Biochemist: The target is ribosomal protein L7/L12 from Kitasatospora, or possibly one domain of it: MTTYLTLVCDDIPYDVFLLDVGPSPLEVAKRFRTMTSVGLWRAKQTVTGAPPVLLFAGIEEDAARRHAEDLRAAGASVTAEPWTPGRPA

The starting antibody Fv is: VH: QVQLQQSGPELVRPGVSVKISCKGSGYTIKKVYMHWVKQSHAKSLEWIGVFQTYDDKANYNQKFKGRATMTVDKSSSTAYMELARLTSEDSAIYYCARLVFSGSRGKLKMYWGQGTSVTVSS VL: DIVLTQSPASLAVSLGQRATISCRASESVEFQNKNFMNWFQQKPGQPPKLLISAASNRASGVPARFIGSGSGTDFSLNIHPVEEDDTAMYFCQQFFSQPLTFGGGTKLEIK

In silico complex, binder last:
Amino acid sequence: MTTYLTLVCDDIPYDVFLLDVGPSPLEVAKRFRTMTSVGLWRAKQTVTGAPPVLLFAGIEEDAARRHAEDLRAAGASVTAEPWTPGRPA
Amino acid sequence: QVQLQQSGPELVRPGVSVKISCKGSGYTIKKVYMHWVKQSHAKSLEWIGVFQTYDDKANYNQKFKGRATMTVDKSSSTAYMELARLTSEDSAIYYCARLVFSGSRGKLKMYWGQGTSVTVSS
Amino acid sequence: DIVLTQSPASLAVSLGQRATISCRASESVEFQNKNFMNWFQQKPGQPPKLLISAASNRASGVPARFIGSGSGTDFSLNIHPVEEDDTAMYFCQQFFSQPLTFGGGTKLEIK
Repeated sequence: MTTYLTLVCDDIPYDVFLLDVGPSPLEVAKRFRTMTSVGLWRAKQTVTGAPPVLLFAGIEEDAARRHAEDLRAAGASVTAEPWTPGRPA
Repeated sequence: QVQLQQSGPELVRPGVSVKISCKGSGYTIKKVYMHWVKQSHAKSLEWIGVFQTYDDKANYNQKFKGRATMTVDKSSSTAYMELARLTSEDSAIYYCARLVFSGSRGKLKMYWGQGTSVTVSS
Repeated sequence: DIVLTQSPASLAVSLGQRATISCRASESVEFQNKNFMNWFQQKPGQPPKLLISAASNRASGVPARFIGSGSGTDFSLNIHPVEEDDTAMYFCQQFFSQPLTFGGGTKLEIK
């Protein structure tokens, strides 16, 4: 007997870009540090890089949304967009 | 539950093209990363490229750019890969593979077609 | 292109023992503490099967005896205890940079 067909929709992973660190770079860096567990100095170097800065490559949609909202609350301009395989490079 | 069915074996002469189909069932082909991979006896696995159905963009391994063409017919949930100007170096098994990034913690799943044998002989 | 070098090319392991397979990348595949390295298993006549994603995450249905580890440029797949069903080719694969590339493979046999 053929099993009954279930319609399956794939999740799409997301990339998160920093477009503008905003007026409080240290606060953005502190939040980014907690999301990634990198050191604060490296987090600050990352978030003060030349925009657009890739913050996350190929993460879950819900995580991307939560991170973007948290960084925006610190004053940053952030976008989340569908992942491109091989993005970090 | 997701199945990818590829077209059957191909025996062709050098200089022609082949077009391999990869038909899916049990999913919608709206937001899919469809990869194509070559496996030859002399080489391990080579990535040909990926087709992204959400924006219809393709990214090709430079080794195949200009010879490989990936397309998708969304109405039939069928992906295609056409390889032109075949030589004996193109004799291999060709796979389609659907990449799924699902579940908490970012786990990856892949669903593979059964493979299509292409033999190029003079 | 990022070159992945696997070692050994083949190994034979007694049932119940440990198999260790290494993969070295020509460049780091680490970004933001995530490692963009996968492991695949391929049995004869079958397509590859994803075992490990992102260096250490077991795919659905993969037994706990498959353990991926490593970071940056050095990665390993450990299989312990080795079972009869583990006879296969094993490939590492990076998804850090296009083109996506595979290691040359490691053949595991159970003696």

Where does it sit?

Structural biologist: Mainly on target loops around V8 to P13 and P82 to G86, and beside L54 to E60. Every structure and every gain, loss or tie here is computed, not measured. Numbering is sequential along each chain; antibody residues carry VH or VL, and unlabelled residues are the target's.

Biochemist: VH F101 rests on P13 and E60, VL F31 on L54 and A57, and VL F36 grazes A57. What about VH F to Y at position 101, with VL F to L at positions 31 and 36?

Structural biologist: That variant is a poorer predicted binder. The tyrosine hydrogen-bonds to the G58 backbone but leaves E60, and neither leucine reaches A57. Lost packing may outweigh the new bond.

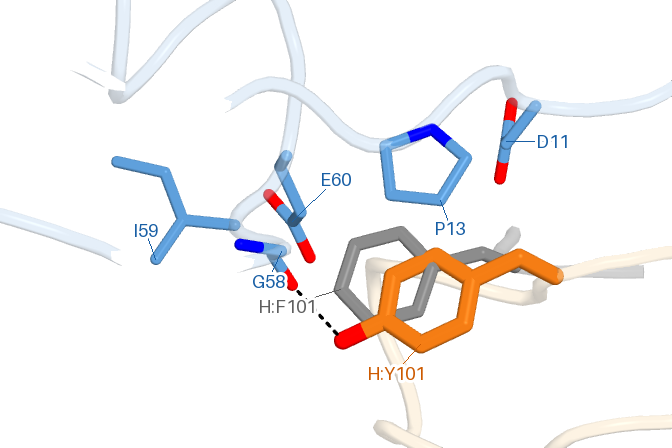
VH F to Y at position 101 near P13, G58 and E60, with the old side chain gray, the new orange and target residues blue. Dashes in these pictures mark polar contacts in a single prediction; only those that persist from model to model count as bonds in the text.

Biochemist: And the same mutations at VH 101 and VL 36, with VL N to L at position 33, which has no stable contact?

Structural biologist: It comes out behind in the prediction. The tyrosine lies on P13 and W83, and neither leucine engages. Suspicion falls on the two shared mutations, though neither is isolated.

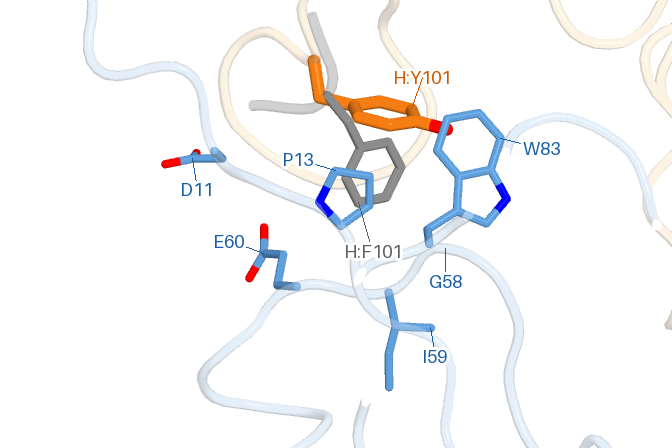
VH F to Y at position 101, near P13, E60 and W83.

Biochemist: VH Q52 brushes T84 and P85, VH Y54 meets P82, and VH G106 is free. Suppose VH takes Q to M at position 52, Y to F at 54 and G to L at 106?

Structural biologist: This is a better predicted binder and becomes the baseline. The methionine covers T84, the phenylalanine I12 and P82, and the leucine P13, I59 and E60. Together they probably bury more nonpolar surface.

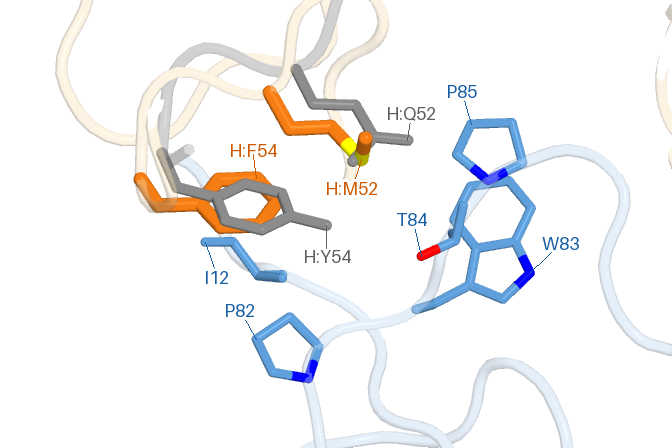
VH Y to F at position 54 and Q to M at 52, near I12, P82 and T84.

Biochemist: VH Y27 skims V8, VH G103 bonds to D11, and VL S97 skims G86 and A89. How about VH Y to R at position 27 and G to S at 103, with VL S to D at 97?

Structural biologist: The prediction is level, so the baseline stays. The arginine holds nothing, the serine hydrogen-bonds to C9, and the aspartate forms a salt bridge with R87. These polar gains may merely repay the cost of shedding water.

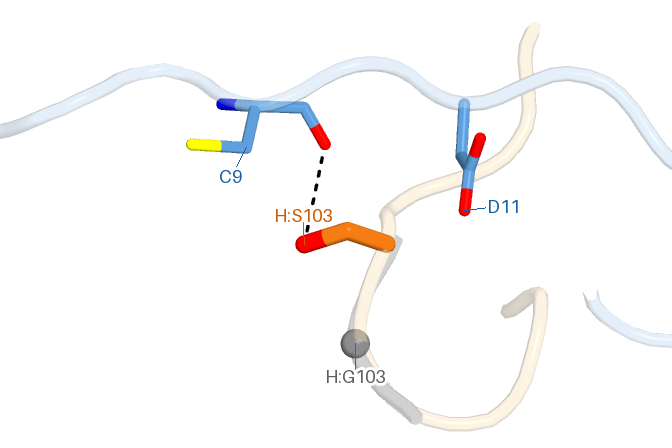
VH G to S at position 103, near C9 and D11.

Biochemist: VH H35 touches P85, VH F54 touches I12 and P82, and VL F96 covers P88 and A89, bonding to the A89 backbone. What of VH H to N at position 35 and F to L at 54, with VL F to L at 96?

Structural biologist: The variant falls behind in the prediction. VH L54 keeps both partners, but the asparagine loses P85, and VL L96 exchanges its contacts for a backbone bond to R87. Losing rings against prolines is a plausible cost.

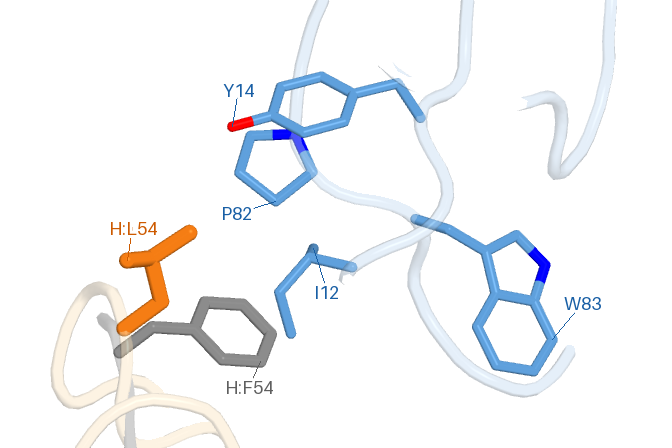
VH F to L at position 54, near I12 and P82.

Biochemist: VH G26 is now free, VH Y33 spans I12, P13, W83 and P85, and VL F95 meets W83 and G86. What about VH G to I at position 26 and Y to I at 33, with VL F to L at 95?

Structural biologist: A poorer predicted binder results. VH I26 adds nothing and the leucine preserves its contacts. VH I33 keeps only P85, also losing a hydrogen bond to the W83 backbone, which seems the likeliest cause.

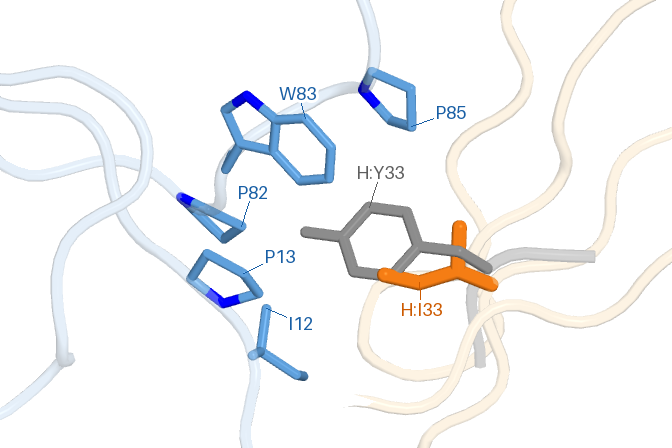
VH Y to I at position 33, near I12, P13, W83 and P85.

Biochemist: VH F101 now lies on P13 and W83, its backbone bonded to D11. VL S97 skims G86 and A89, and VL L100 touches P85. Suppose VH F to R at position 101 joins VL S to H at 97 and L to R at 100?

Structural biologist: That comes out far behind in the prediction, with no reliable placement from which to read contacts. Arginines presumably suit these nonpolar patches badly.

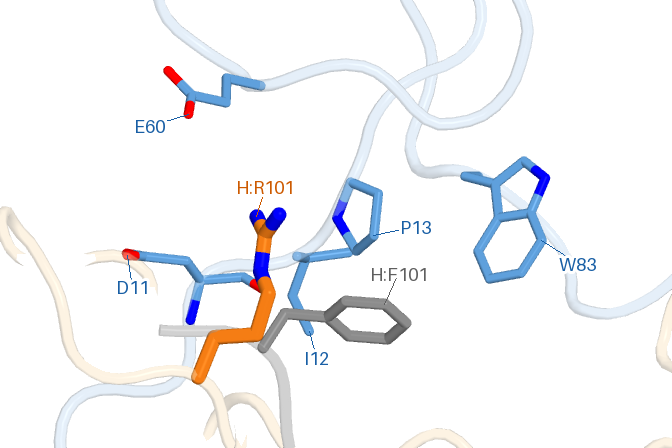
VH F to R at position 101, with D11, P13 and W83.

Biochemist: VH S102 grazes C9 and D11, VH G103 bonds to D11, and VL F96 covers P88 and A89. What about VH S to Y at position 102 and G to F at 103, with VL F to L at 96?

Structural biologist: It is a much poorer predicted binder. The tyrosine finds T6 and the leucine turns to R87. The phenylalanine takes over P13, I59 and E60 from VH L106, apparently competing with an existing contact.

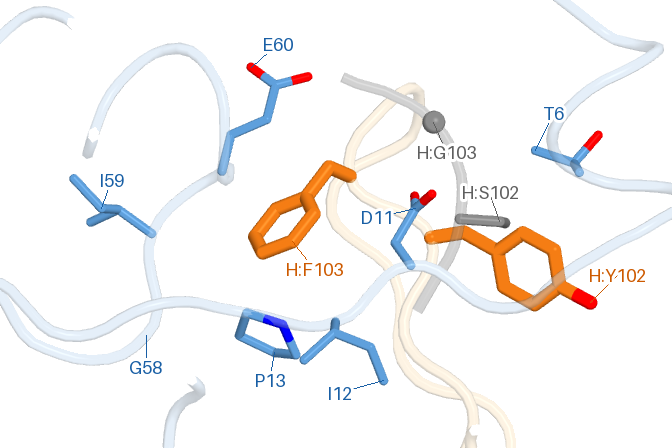
VH G to F at position 103 and S to Y at 102, near T6, P13 and I59.

Biochemist: VH K109 and VL N33 lack lasting contacts, while VL F95 meets W83 and G86. How about VH K to Y at position 109, with VL N to G at 33 and F to Y at 95?

Structural biologist: This comes out ahead in the prediction, and all three enter the baseline. VH Y109 settles on L7 and C9, VH V100 gains C9, and VH S102 bonds to the V8 backbone. The VL contacts at both positions are unchanged, so the VH tyrosine probably helps, though it is not isolated.

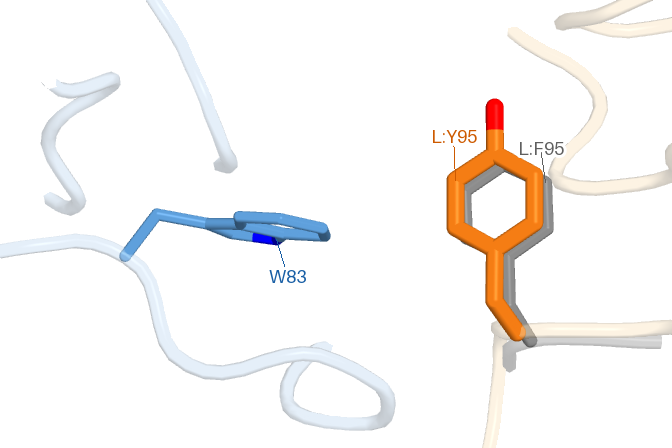
VL F to Y at position 95, beside W83.

Biochemist: VH K30 is free, VH L99 touches W83, and VH F101 holds D11, P13 and W83. What if VH takes K to E at position 30, L to F at 99 and F to Q at 101?

Structural biologist: The prediction puts it far behind. The glutamate stays free, the other two only skim the target, and the recent V8 and C9 contacts vanish. Giving up W83 at both positions probably matters.

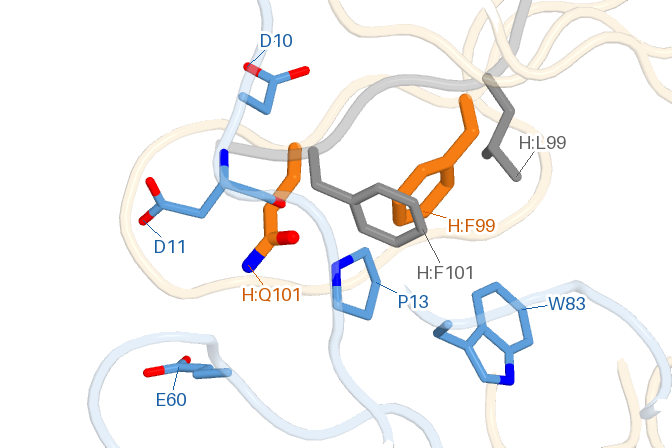
VH F to Q at position 101 and L to F at 99, near P13 and W83.

Biochemist: VH T28 is now free, VH F101 holds D11, P13 and W83, and VL F96 covers P88 and A89. And VH T to H at position 28 and F to K at 101, with VL F to V at 96?

Structural biologist: A far poorer predicted binder, and it sits differently. The histidine adds nothing, the lysine keeps only P13, and the valine just brushes G86 and R87. Two aromatic anchors seem to go at once.

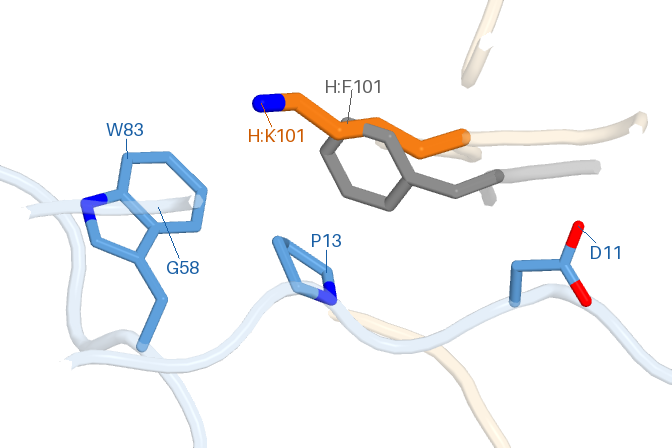
VH F to K at position 101, near D11, P13 and W83.

Biochemist: VH Y27 now grazes L5, VH I29 is free, and VL F96 covers P88 and A89. What about VH Y to H at position 27 and I to V at 29, with VL F to Y at 96?

Structural biologist: It roughly ties in the prediction, leaving the baseline unchanged. Neither VH residue engages, while the tyrosine keeps the packing and the A89 backbone bond. Either ring appears acceptable there.

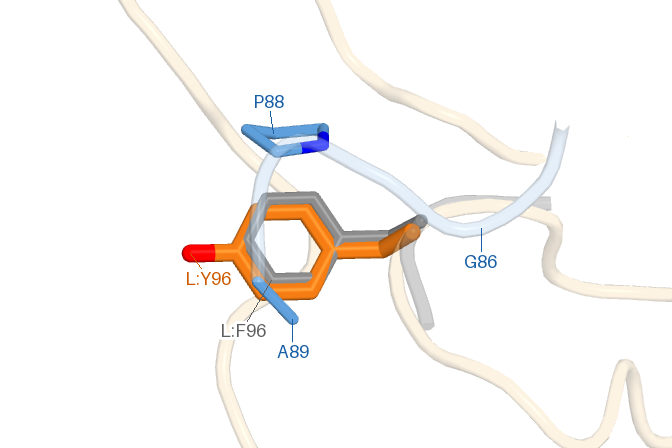
VL F to Y at position 96, near P88 and A89.

Biochemist: VH G103 bonds to D11, VH S104 skims E60, and VH L106 covers P13, I59 and E60. Suppose VH takes G to V at position 103, S to D at 104 and L to R at 106?

Structural biologist: That lands far behind in the prediction. The antibody shifts, and none of the three holds the target. Valine may strain the loop, aspartate may repel E60, and the leucine's packing is gone.

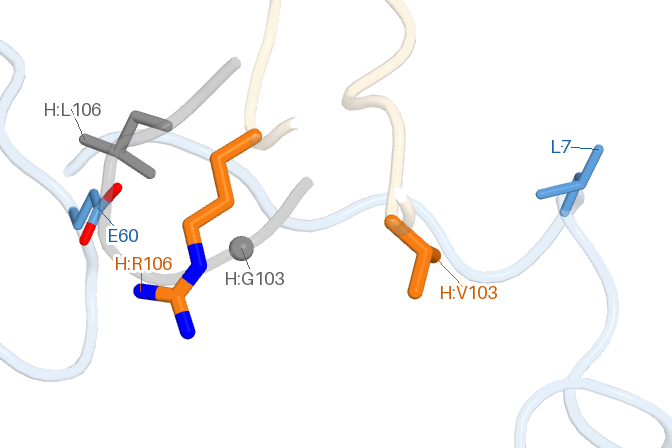
VH L to R at position 106 and G to V at 103, with L7 and E60, the old binder overlaid on the new pose.

Biochemist: VH Y33 spans P13, W83 and P85, VH F54 meets I12 and P82, and VL F31 meets L54, A57 and P88. What of VH Y to H at position 33 and F to Y at 54, with VL F to I at 31?

Structural biologist: The variant is a much poorer predicted binder, with an altered pose. The histidine loses P13 and the W83 backbone bond, the tyrosine trades P82 for such a bond, and the isoleucine keeps only L54. Thinner packing probably explains it.

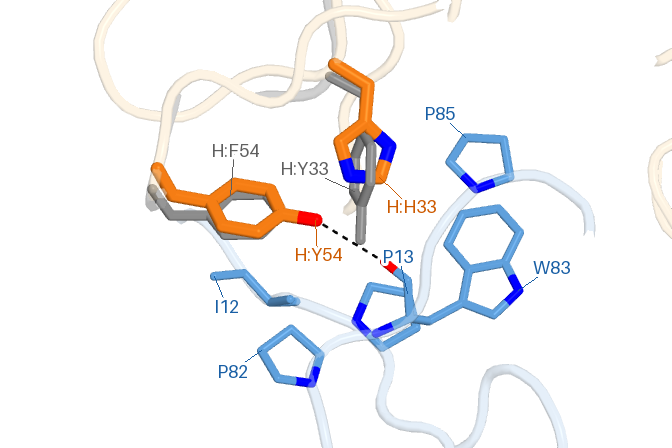
VH Y to H at position 33 and F to Y at 54, near P13, P82 and W83.

Biochemist: VH T28 is free, VL K34 grazes G58, and VL F96 covers P88 and A89. How about VH T to S at position 28, with VL K to G at 34 and F to I at 96?

Structural biologist: It comes out well behind in the prediction, and the pose moves. The serine's backbone bonds to V8 and the glycine touches nothing. The isoleucine leaves P88 and A89 for the R87 backbone, again suggesting that a ring fits better.

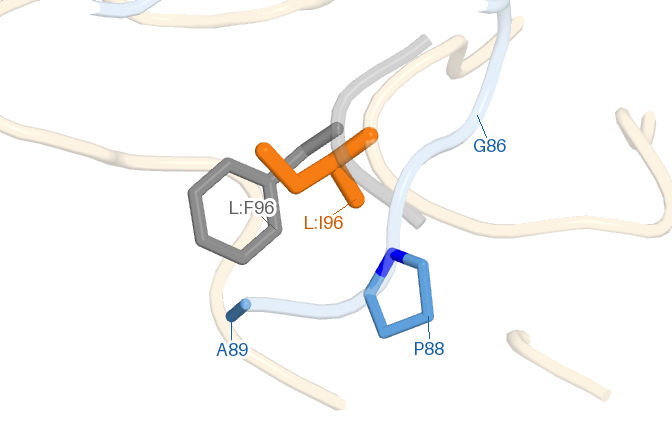
VL F to I at position 96, near G86, P88 and A89.

Biochemist: Which design is best overall?

Structural biologist: The baseline carrying VH M52, F54, L106 and Y109 with VL G33 and Y95, a far better predicted binder than the start: VH: QVQLQQSGPELVRPGVSVKISCKGSGYTIKKVYMHWVKQSHAKSLEWIGVFMTFDDKANYNQKFKGRATMTVDKSSSTAYMELARLTSEDSAIYYCARLVFSGSRLKLYMYWGQGTSVTVSS VL: DIVLTQSPASLAVSLGQRATISCRASESVEFQGKNFMNWFQQKPGQPPKLLISAASNRASGVPARFIGSGSGTDFSLNIHPVEEDDTAMYFCQQYFSQPLTFGGGTKLEIK

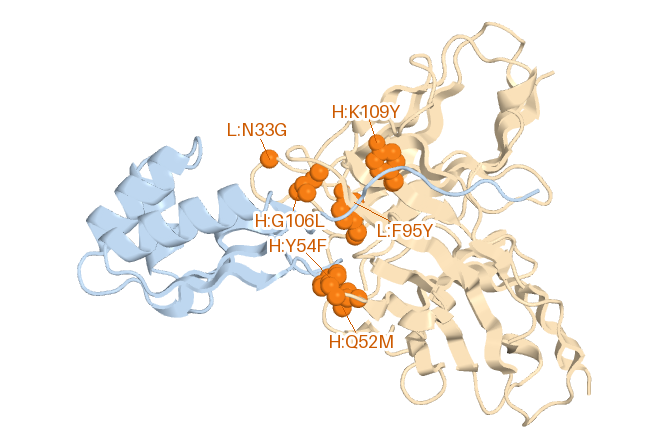
The final complex, target pale blue and binder pale orange, with side chains that differ from the start as orange spheres.

Biochemist: So what does this target want?

Structural biologist: The predictions favor rings on its prolines and tryptophan: VH Y33 and F101 on P13 and W83, VH F54 on I12 and P82, VL F31 on L54, A57 and P88, and phenylalanine or tyrosine at VL 96 on P88 and A89. Nonpolar surface from VH M52, L106 and Y109 extends the interface, while VH 102 and 103 do best small, bonding to V8 and D11. Although mutations always come in groups, the pattern argues against shrinking those rings, putting charged or polar side chains at VH 101 or 106, or crowding VH 103.